The target was large ribosomal subunit protein uL22 from Leptospirillum: MASAIAKNRYIRISPRKVRYVANAIRGKSVLEAMSILEVTTRGATKVVQKTLKSAVSNAIDLKIATPETLHIQEIFVDVGPVAKRIQPRAMGRAYSIKKRTSHLTIIVSN

The starting binder was an antibody Fv: VH: DVQLQESGPGLVKPSQSLSLTCTVTGYSITSDVLWNWIRQFPGNKLEWMGYIDDDGDTYYNPSLKSRISITRDTSKNQFFLQLNSVTTEDTATYYCAILEGSLNYWGQGTLVTVSA VL: DIVLTQSPTIMSVSPGEKVTLTCSASSSIYGKEIYWYQQKPGSSPKVWIYSASKLASGVPARFSGSGSGTSYSLTISSMEAEDAASYFCLQDDSLPLTFGGGTKLELK

Modelled complex:
Amino acid sequence: MASAIAKNRYIRISPRKVRYVANAIRGKSVLEAMSILEVTTRGATKVVQKTLKSAVSNAIDLKIATPETLHIQEIFVDVGPVAKRIQPRAMGRAYSIKKRTSHLTIIVSN
Amino acid sequence: DVQLQESGPGLVKPSQSLSLTCTVTGYSITSDVLWNWIRQFPGNKLEWMGYIDDDGDTYYNPSLKSRISITRDTSKNQFFLQLNSVTTEDTATYYCAILEGSLNYWGQGTLVTVSA
Amino acid sequence: DIVLTQSPTIMSVSPGEKVTLTCSASSSIYGKEIYWYQQKPGSSPKVWIYSASKLASGVPARFSGSGSGTSYSLTISSMEAEDAASYFCLQDDSLPLTFGGGTKLELK
């Protein structure tokens, strides 16, 4: 019913890596999700954790609920801008470099 | 054209280590895809072994525990598989692969036999 | 780990018949991150369908993929001799990545 949202845009981590973390916490309570994120490694985990904390803080500011009653209503990752580069080649072959970015959205609700 | 090619010894003795190289052409291994090792056992069962990513970070299948190591050499555009303490149950065809939607490329595969 | 179950292990089908191969997941696959691979003897697997329903380049239009949640399928509208192969599903929703056990599709 009542919900709060946080978005984190232009994350310099590919959507696939961010989605693995997002999928681990989808649909969970905020407290359970925070516990899962604390025991996992760096990288995409930290970005998801930061965004979740922002969504929870927004819910508190809007006086929707306490963290104990919040659940992750929606979490999804969109593809952001992509940079392609050509790496110098050895003996006639150029190597392509592709760097994707991500936009993460987390919605929490009571 | 992206091409992946596995290379390494086809015969390994039990208790030793299996070491394979994947040589990548047409795409940089520093690109933001995951670089996978997959094996196929006699009887055709497929097992995903793990990946190394564009930052050099790895994730391994828990079924392989601490026996597996995946590394890379960005200057040669290669990544490597090491599997320690092998047994005859590790006999399989080993593939390196990209598994990213339509960006999906497998090497030809290399048979590694573990036998005394 | 998400377990993918493919049944039956072997399926024999007459030319021209409709074929449906199934892949059941032990938990829901968000975003339909299901692949289907075709493999013929002596060759590496080839991606056939990705994102549950999208045909890879060069795959004949008689193939289709569908499904959601825990239930996914690959359908051939009219079986042809060249379609005889083993078919594997793969989930890319959760680590570790897992494959189904495969269905060998034979021409009767």

All structures and binding effects described here were computed, and none should be taken as an experimental result.

## Round 1: CDRs H1, L1 and L3

The triple substitution H:L34A/L:Y30L/L:S94N came out far behind the starting design in the prediction. (H: and L: mark the antibody's heavy and light chains, target residues have no prefix, and each chain is numbered sequentially.) H:L34 had rested against R16, K17 and Y20, and L:Y30 against R26, while L:S94 had no consistent partner. The variant could not be placed reliably on the target, and the blame could not be apportioned. The starting design remained the parent, the best design so far.

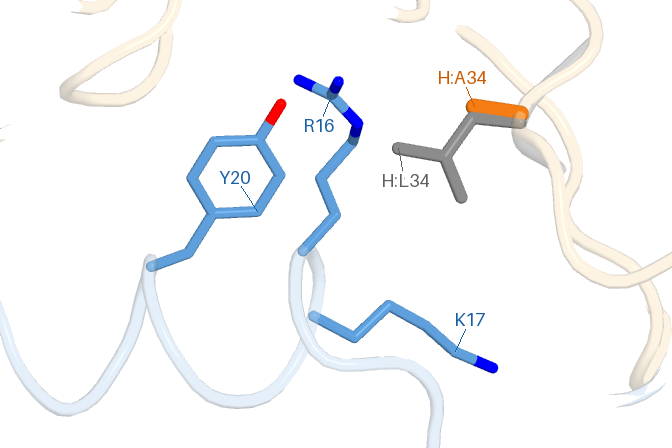
H:L34A near R16, K17 and Y20, with the variant laid onto the parent's pose, the old side chain gray, the new one orange and target residues blue. Dashes in these pictures mark polar contacts in a single prediction; the text goes by what most predictions agree on, which may be fewer bonds.

## Round 2: CDR-L1

On its own, L:Y30L was strongly disfavored by the calculation. The tyrosine had lain against R26, and with leucine no dependable binding geometry emerged. An aromatic ring offers arginine a flat, electron-rich face that leucine lacks, and this parent may have relied on such an anchor.

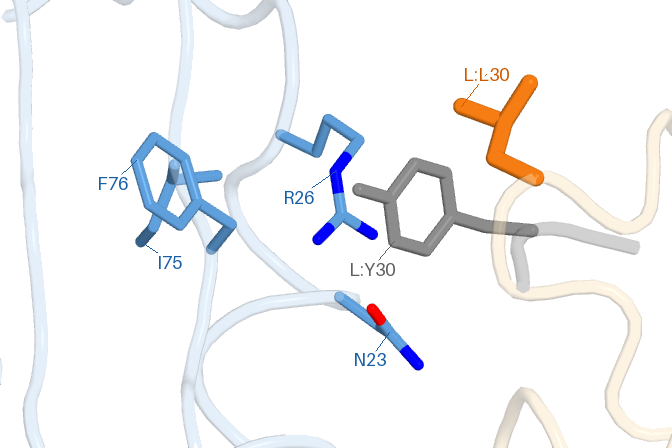
L:Y30L beside target residues N23, R26, I75 and F76.

## Round 3: CDRs H1 and H2

H:S28N/H:T30N/H:D54K was predicted to weaken binding greatly. In the parent, H:S28 hydrogen-bonded to Q87, touched I97 and paired backbone to backbone with S96. The backbone of H:T30 bonded to K99, and H:D54 formed salt bridges with K17 and K99. The variant's placement was uncertain. A lysine facing target lysines plausibly caused repulsion, although the asparagines could also have contributed.

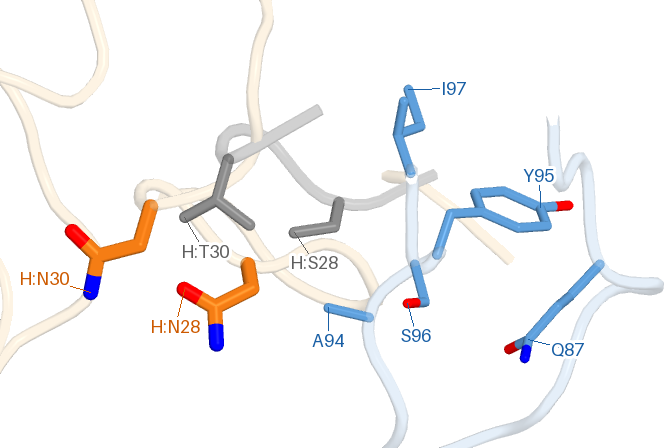
H:S28N/H:T30N with Q87 and the target stretch from A94 to I97.

## Round 4: CDRs H2, L1 and L3

The calculation heavily disfavored H:D54H/L:Y30L/L:L95H. It removed the carboxylate that paired with K17 and K99, the ring beside R26 and the leucine lying on Y20, leaving no well-defined complex. Because L:Y30L had been so damaging alone, the round said little about either histidine.

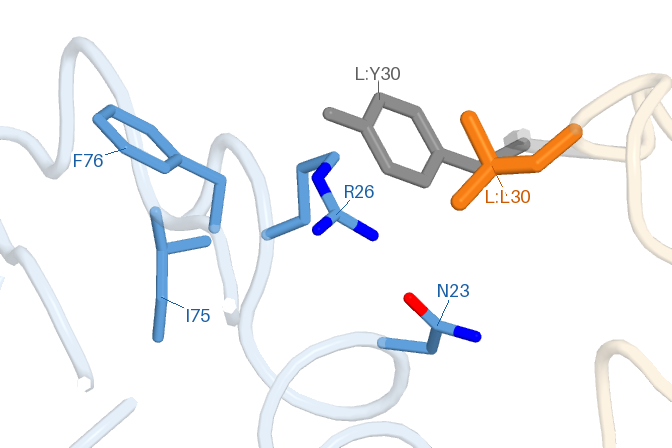
L:Y30L near N23, R26, I75 and F76, with the variant superimposed on the parent's pose.

## Round 5: CDRs H1 and L1

H:L34A/L:Y30L/L:G31Y came out ahead in the prediction and became the parent. Where L:G31 had made no lasting contact, L:Y31 settled against R19, F76 and V77 and hydrogen-bonded to R26 and the backbone of V77. Tyrosine suits such a mixed site, with a ring for the nonpolar surface and a hydroxyl for the polar groups. L:L30 only grazed R26 and I75, and H:A34 touched R16 alone.

The antibody also shifted. H:D32 gained salt bridges with R16 and K17, and H:Y59 met Y20, while hydrogen bonds from H:S28 to Q87, H:T30 to K99 and H:S31 to S96 disappeared. The new tyrosine probably replaced the anchor lost at L:30, though this round did not separate the three effects.

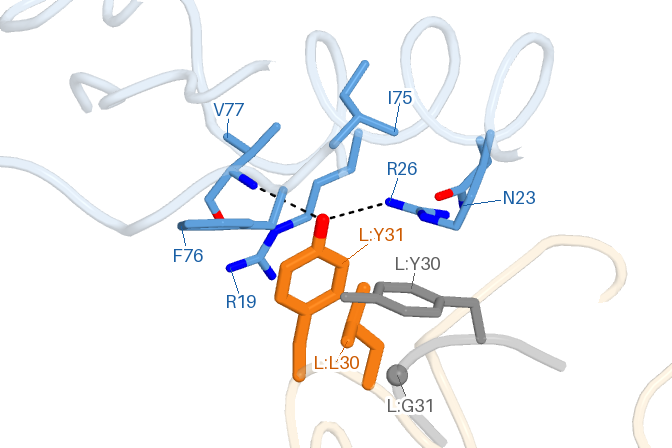
L:Y30L/L:G31Y among R19, N23, R26, I75, F76 and V77.

## Round 6: CDRs H2 and L1

A large loss of binding was predicted for H:D54T/H:T58A/L:Y31F. Phenylalanine kept the ring but lacked the hydroxyl for bonding to R26 and V77, and threonine could not reproduce the salt bridge from H:D54 to K17. H:T58 had merely brushed R42. No reliable pose was found, and either of the first two losses might have been responsible.

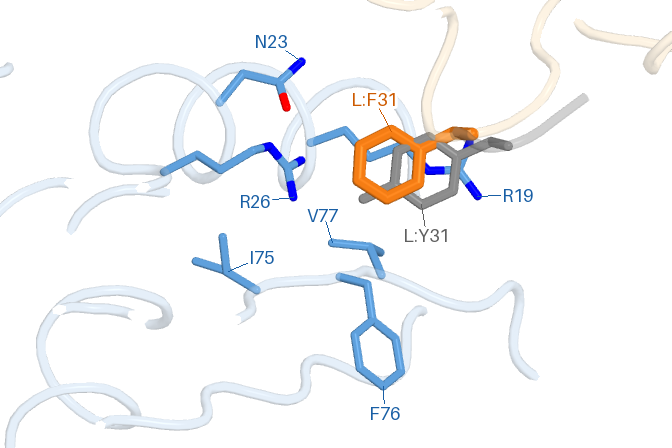
L:Y31F with R19, N23, R26 and the target strand from I75 to V77.

## Round 7: CDR-H1

H:D32R fell far behind the parent in the prediction. The aspartate had paired with R16 and K17 while its backbone bonded to R100. Arginine brought bulk and positive charge into this basic cluster, which likely explained why the variant had no settled position on the target.

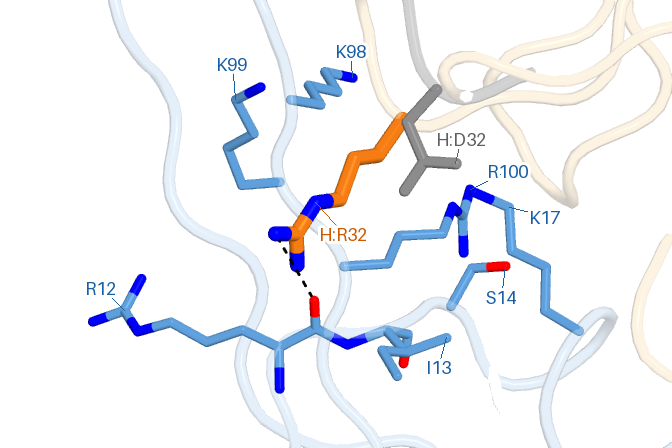
H:D32R amid target residues including S14, K17, K98 and R100.

## Round 8: CDR-L3

The calculation favored L:S94N, and the substitution was carried forward. Serine had scarcely reached N23, whereas asparagine both leaned on it and hydrogen-bonded to it. The longer side chain apparently closed the gap, matching one amide with another. The same substitution had been part of the unsuccessful trio in round 1, a reminder that a combination's result need not apply to each member.

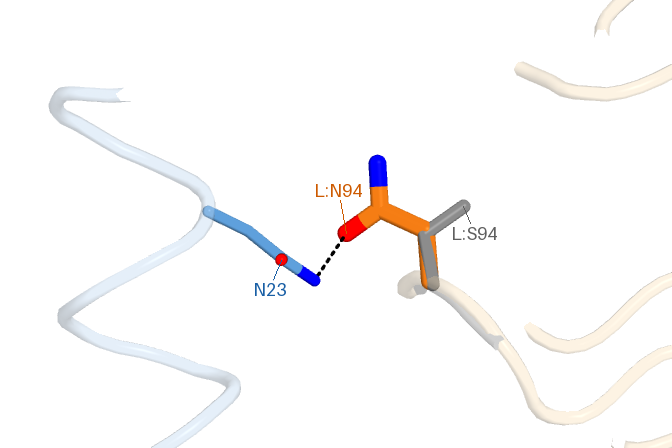
L:S94N next to the target's N23.

## Round 9: CDR-L3

L:N94W was predicted to weaken binding, so asparagine stayed. Tryptophan still touched N23 but lost the hydrogen bond, and a new contact between H:D32 and R100 did not make up the difference. Taken with the serine result, this suggested that the position rewarded a well-placed polar group more than size.

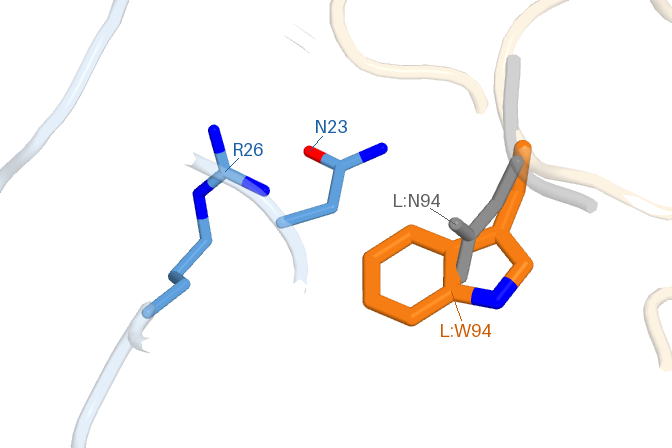
L:N94W alongside N23 and R26.

## Round 10: CDR-H3

With H:E100D the design moved ahead in the prediction, giving a new parent. Glutamate had formed a salt bridge with R16, and the shorter aspartate paired with the target's R100 instead. Elsewhere, H:D53 lost its contact with K17. Since H:D32 already engaged R16, the switch may have spread the antibody's negative charge more usefully across the basic surface.

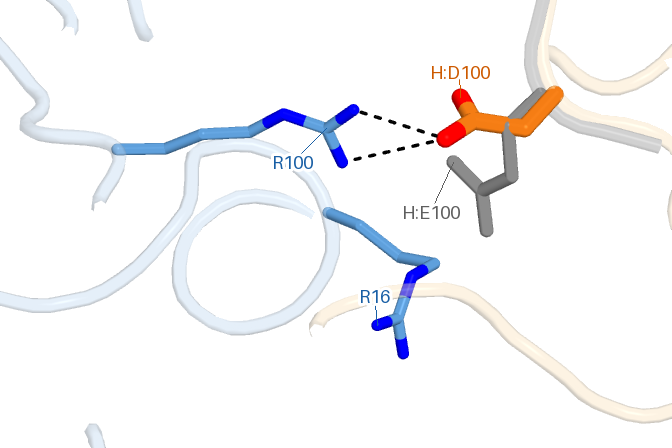
H:E100D with the target's R16 and R100.

## Round 11: CDRs H3 and L1

H:L99I/H:S102G/L:I29L was predicted to strengthen binding, and all three substitutions were kept. None of these positions touched the target consistently before or after, so the contacts did not explain the gain. An indirect effect on loop shape was possible.

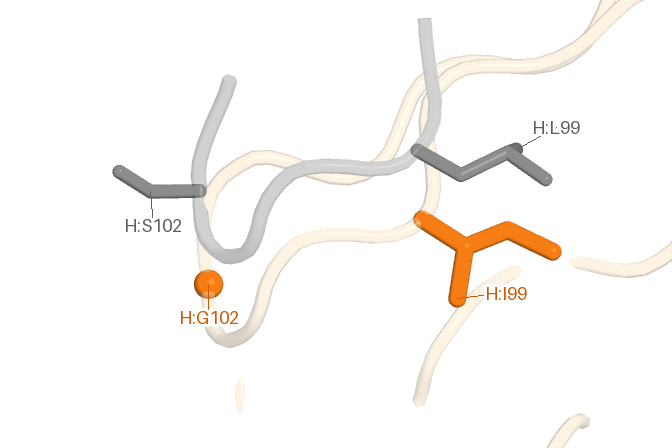
H:L99I/H:S102G, with no target residue near enough to be drawn.

## Round 12: CDRs H1, H3 and L1

H:A34L/H:D100E/L:Y31N was sharply disfavored by the calculation. The heavy-chain reversions restored their original contacts, H:L34 with R16, K17 and Y20, and H:E100 with R16 and R100. H:Y27 and H:S28 also returned to the region of S96. However, L:N31 offered only a hydrogen bond to N23 in place of the tyrosine's network, H:Y59 left Y20 and R42, and L:E33 lost its salt bridge with R19. The recovered contacts seemed to be worth less than those surrendered.

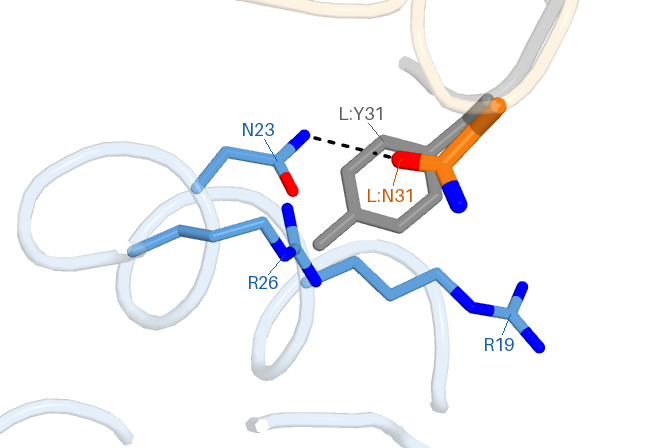
L:Y31N near R19, N23 and R26, with the parent laid onto the variant's pose.

## Round 13: CDR-H2

The prediction put H:Y59R far behind the parent. Tyrosine had spanned Y20 and R42, whereas arginine kept only R42 and set its own positive charge close to it. The backbone hydrogen bond from H:T58 to R42 was lost as well. Repulsion and the missing ring probably outweighed the new contacts that H:Y51 and L:D92 made with Y20.

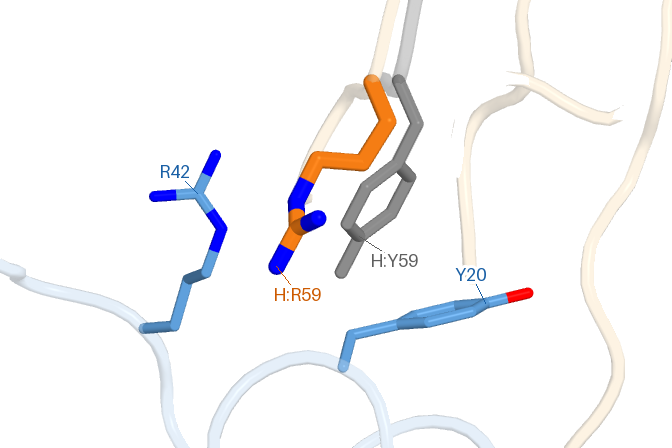
H:Y59R facing Y20 and R42.

## Round 14: CDR-L1

L:Y31I was predicted to weaken binding severely. The variant could not be positioned with confidence, and as a single substitution it showed how much this parent depended on L:Y31. Branched, nonpolar isoleucine could not supply the side-chain hydrogen bonds to R26 and V77, and presumably fitted less well than a flat ring against R19 and F76.

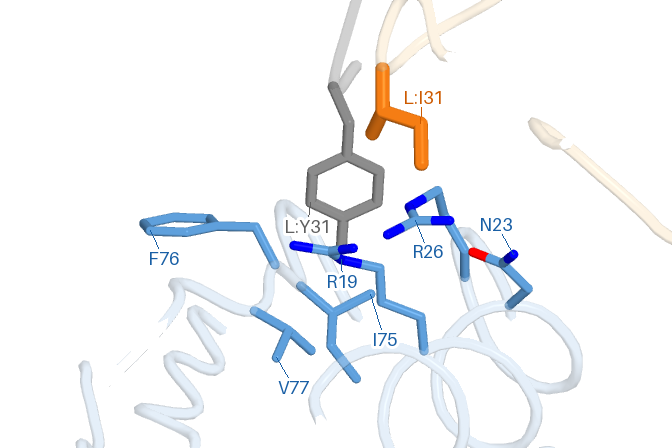
L:Y31I opposite R19, N23, R26, I75, F76 and V77.

## Round 15: CDRs H2, L1 and L3

The calculation strongly disfavored H:Y51R/L:Y31V/L:L95F. H:Y51 had only skimmed R16, L:L95 had rested on Y20, and L:Y31 had bridged the helix at R19 and the strand at V77. No trustworthy pose remained. Given round 14, losing L:Y31 may have sufficed, although an arginine near R16 or a larger group on Y20 could have added to the cost.

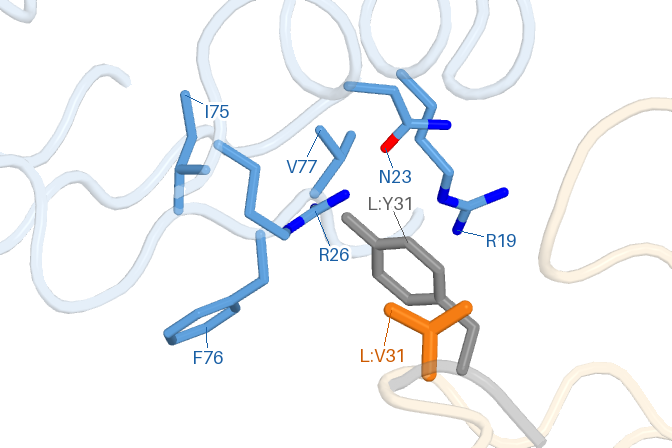
L:Y31V with R19, N23, R26, I75, F76 and V77.

## Round 16: CDR-H1

The lone reversion H:A34L came out far behind in the prediction, and alanine was retained. Leucine touched only R16, just as alanine had, but the antibody shifted and H:D32 gained a hydrogen bond to the backbone of R100. These contacts did not account for so large a loss. The bulkier side chain may have displaced the antibody from its preferred orientation.

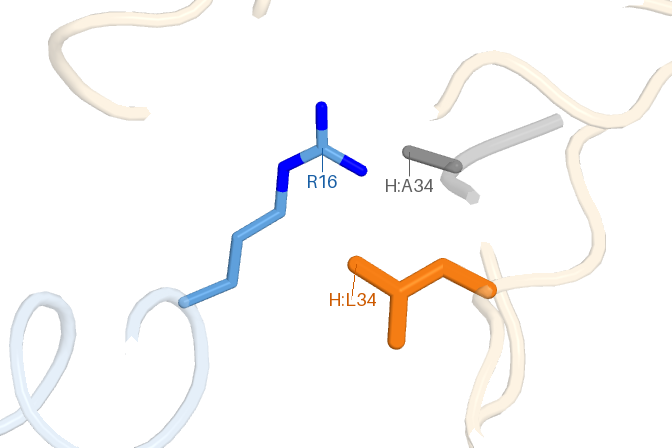
H:A34L beside the target's R16.

## What the predictions favored

The best design was the parent established in round 11, which came out far ahead of the start in the prediction. It carried H:L34A/H:L99I/H:E100D/H:S102G and L:I29L/L:Y30L/L:G31Y/L:S94N.

Its sequence was: VH: DVQLQESGPGLVKPSQSLSLTCTVTGYSITSDVAWNWIRQFPGNKLEWMGYIDDDGDTYYNPSLKSRISITRDTSKNQFFLQLNSVTTEDTATYYCAIIDGGLNYWGQGTLVTVSA VL: DIVLTQSPTIMSVSPGEKVTLTCSASSSLLYKEIYWYQQKPGSSPKVWIYSASKLASGVPARFSGSGSGTSYSLTISSMEAEDAASYFCLQDDNLPLTFGGGTKLELK

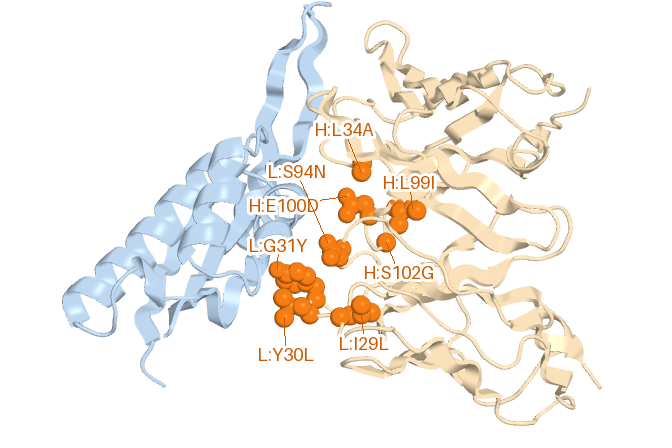
The whole final complex, with the target pale blue, the binder pale orange and the side chains that differ from the start shown as orange spheres.

Against this basic surface, the predictions favored acidic side chains combined with well-placed tyrosines. In the final model, H:D32 paired with R16, H:D54 and H:D55 with K17, H:D100 with R100, and L:E33 with R19. Tyrosine at L:31 joined R19, R26, F76 and V77, while tyrosine at H:59 covered R42 and shared Y20 with L:L95. Fit also mattered: alanine was preferred to leucine at H:34 in this pose, aspartate to glutamate at H:100, and asparagine to both serine and tryptophan at L:94, opposite N23.

The changes to avoid, by the same calculations, were positive charge at H:32 or H:59 and probably H:54, added bulk at H:34, and leaving CDR-L1 without a tyrosine within reach of R26.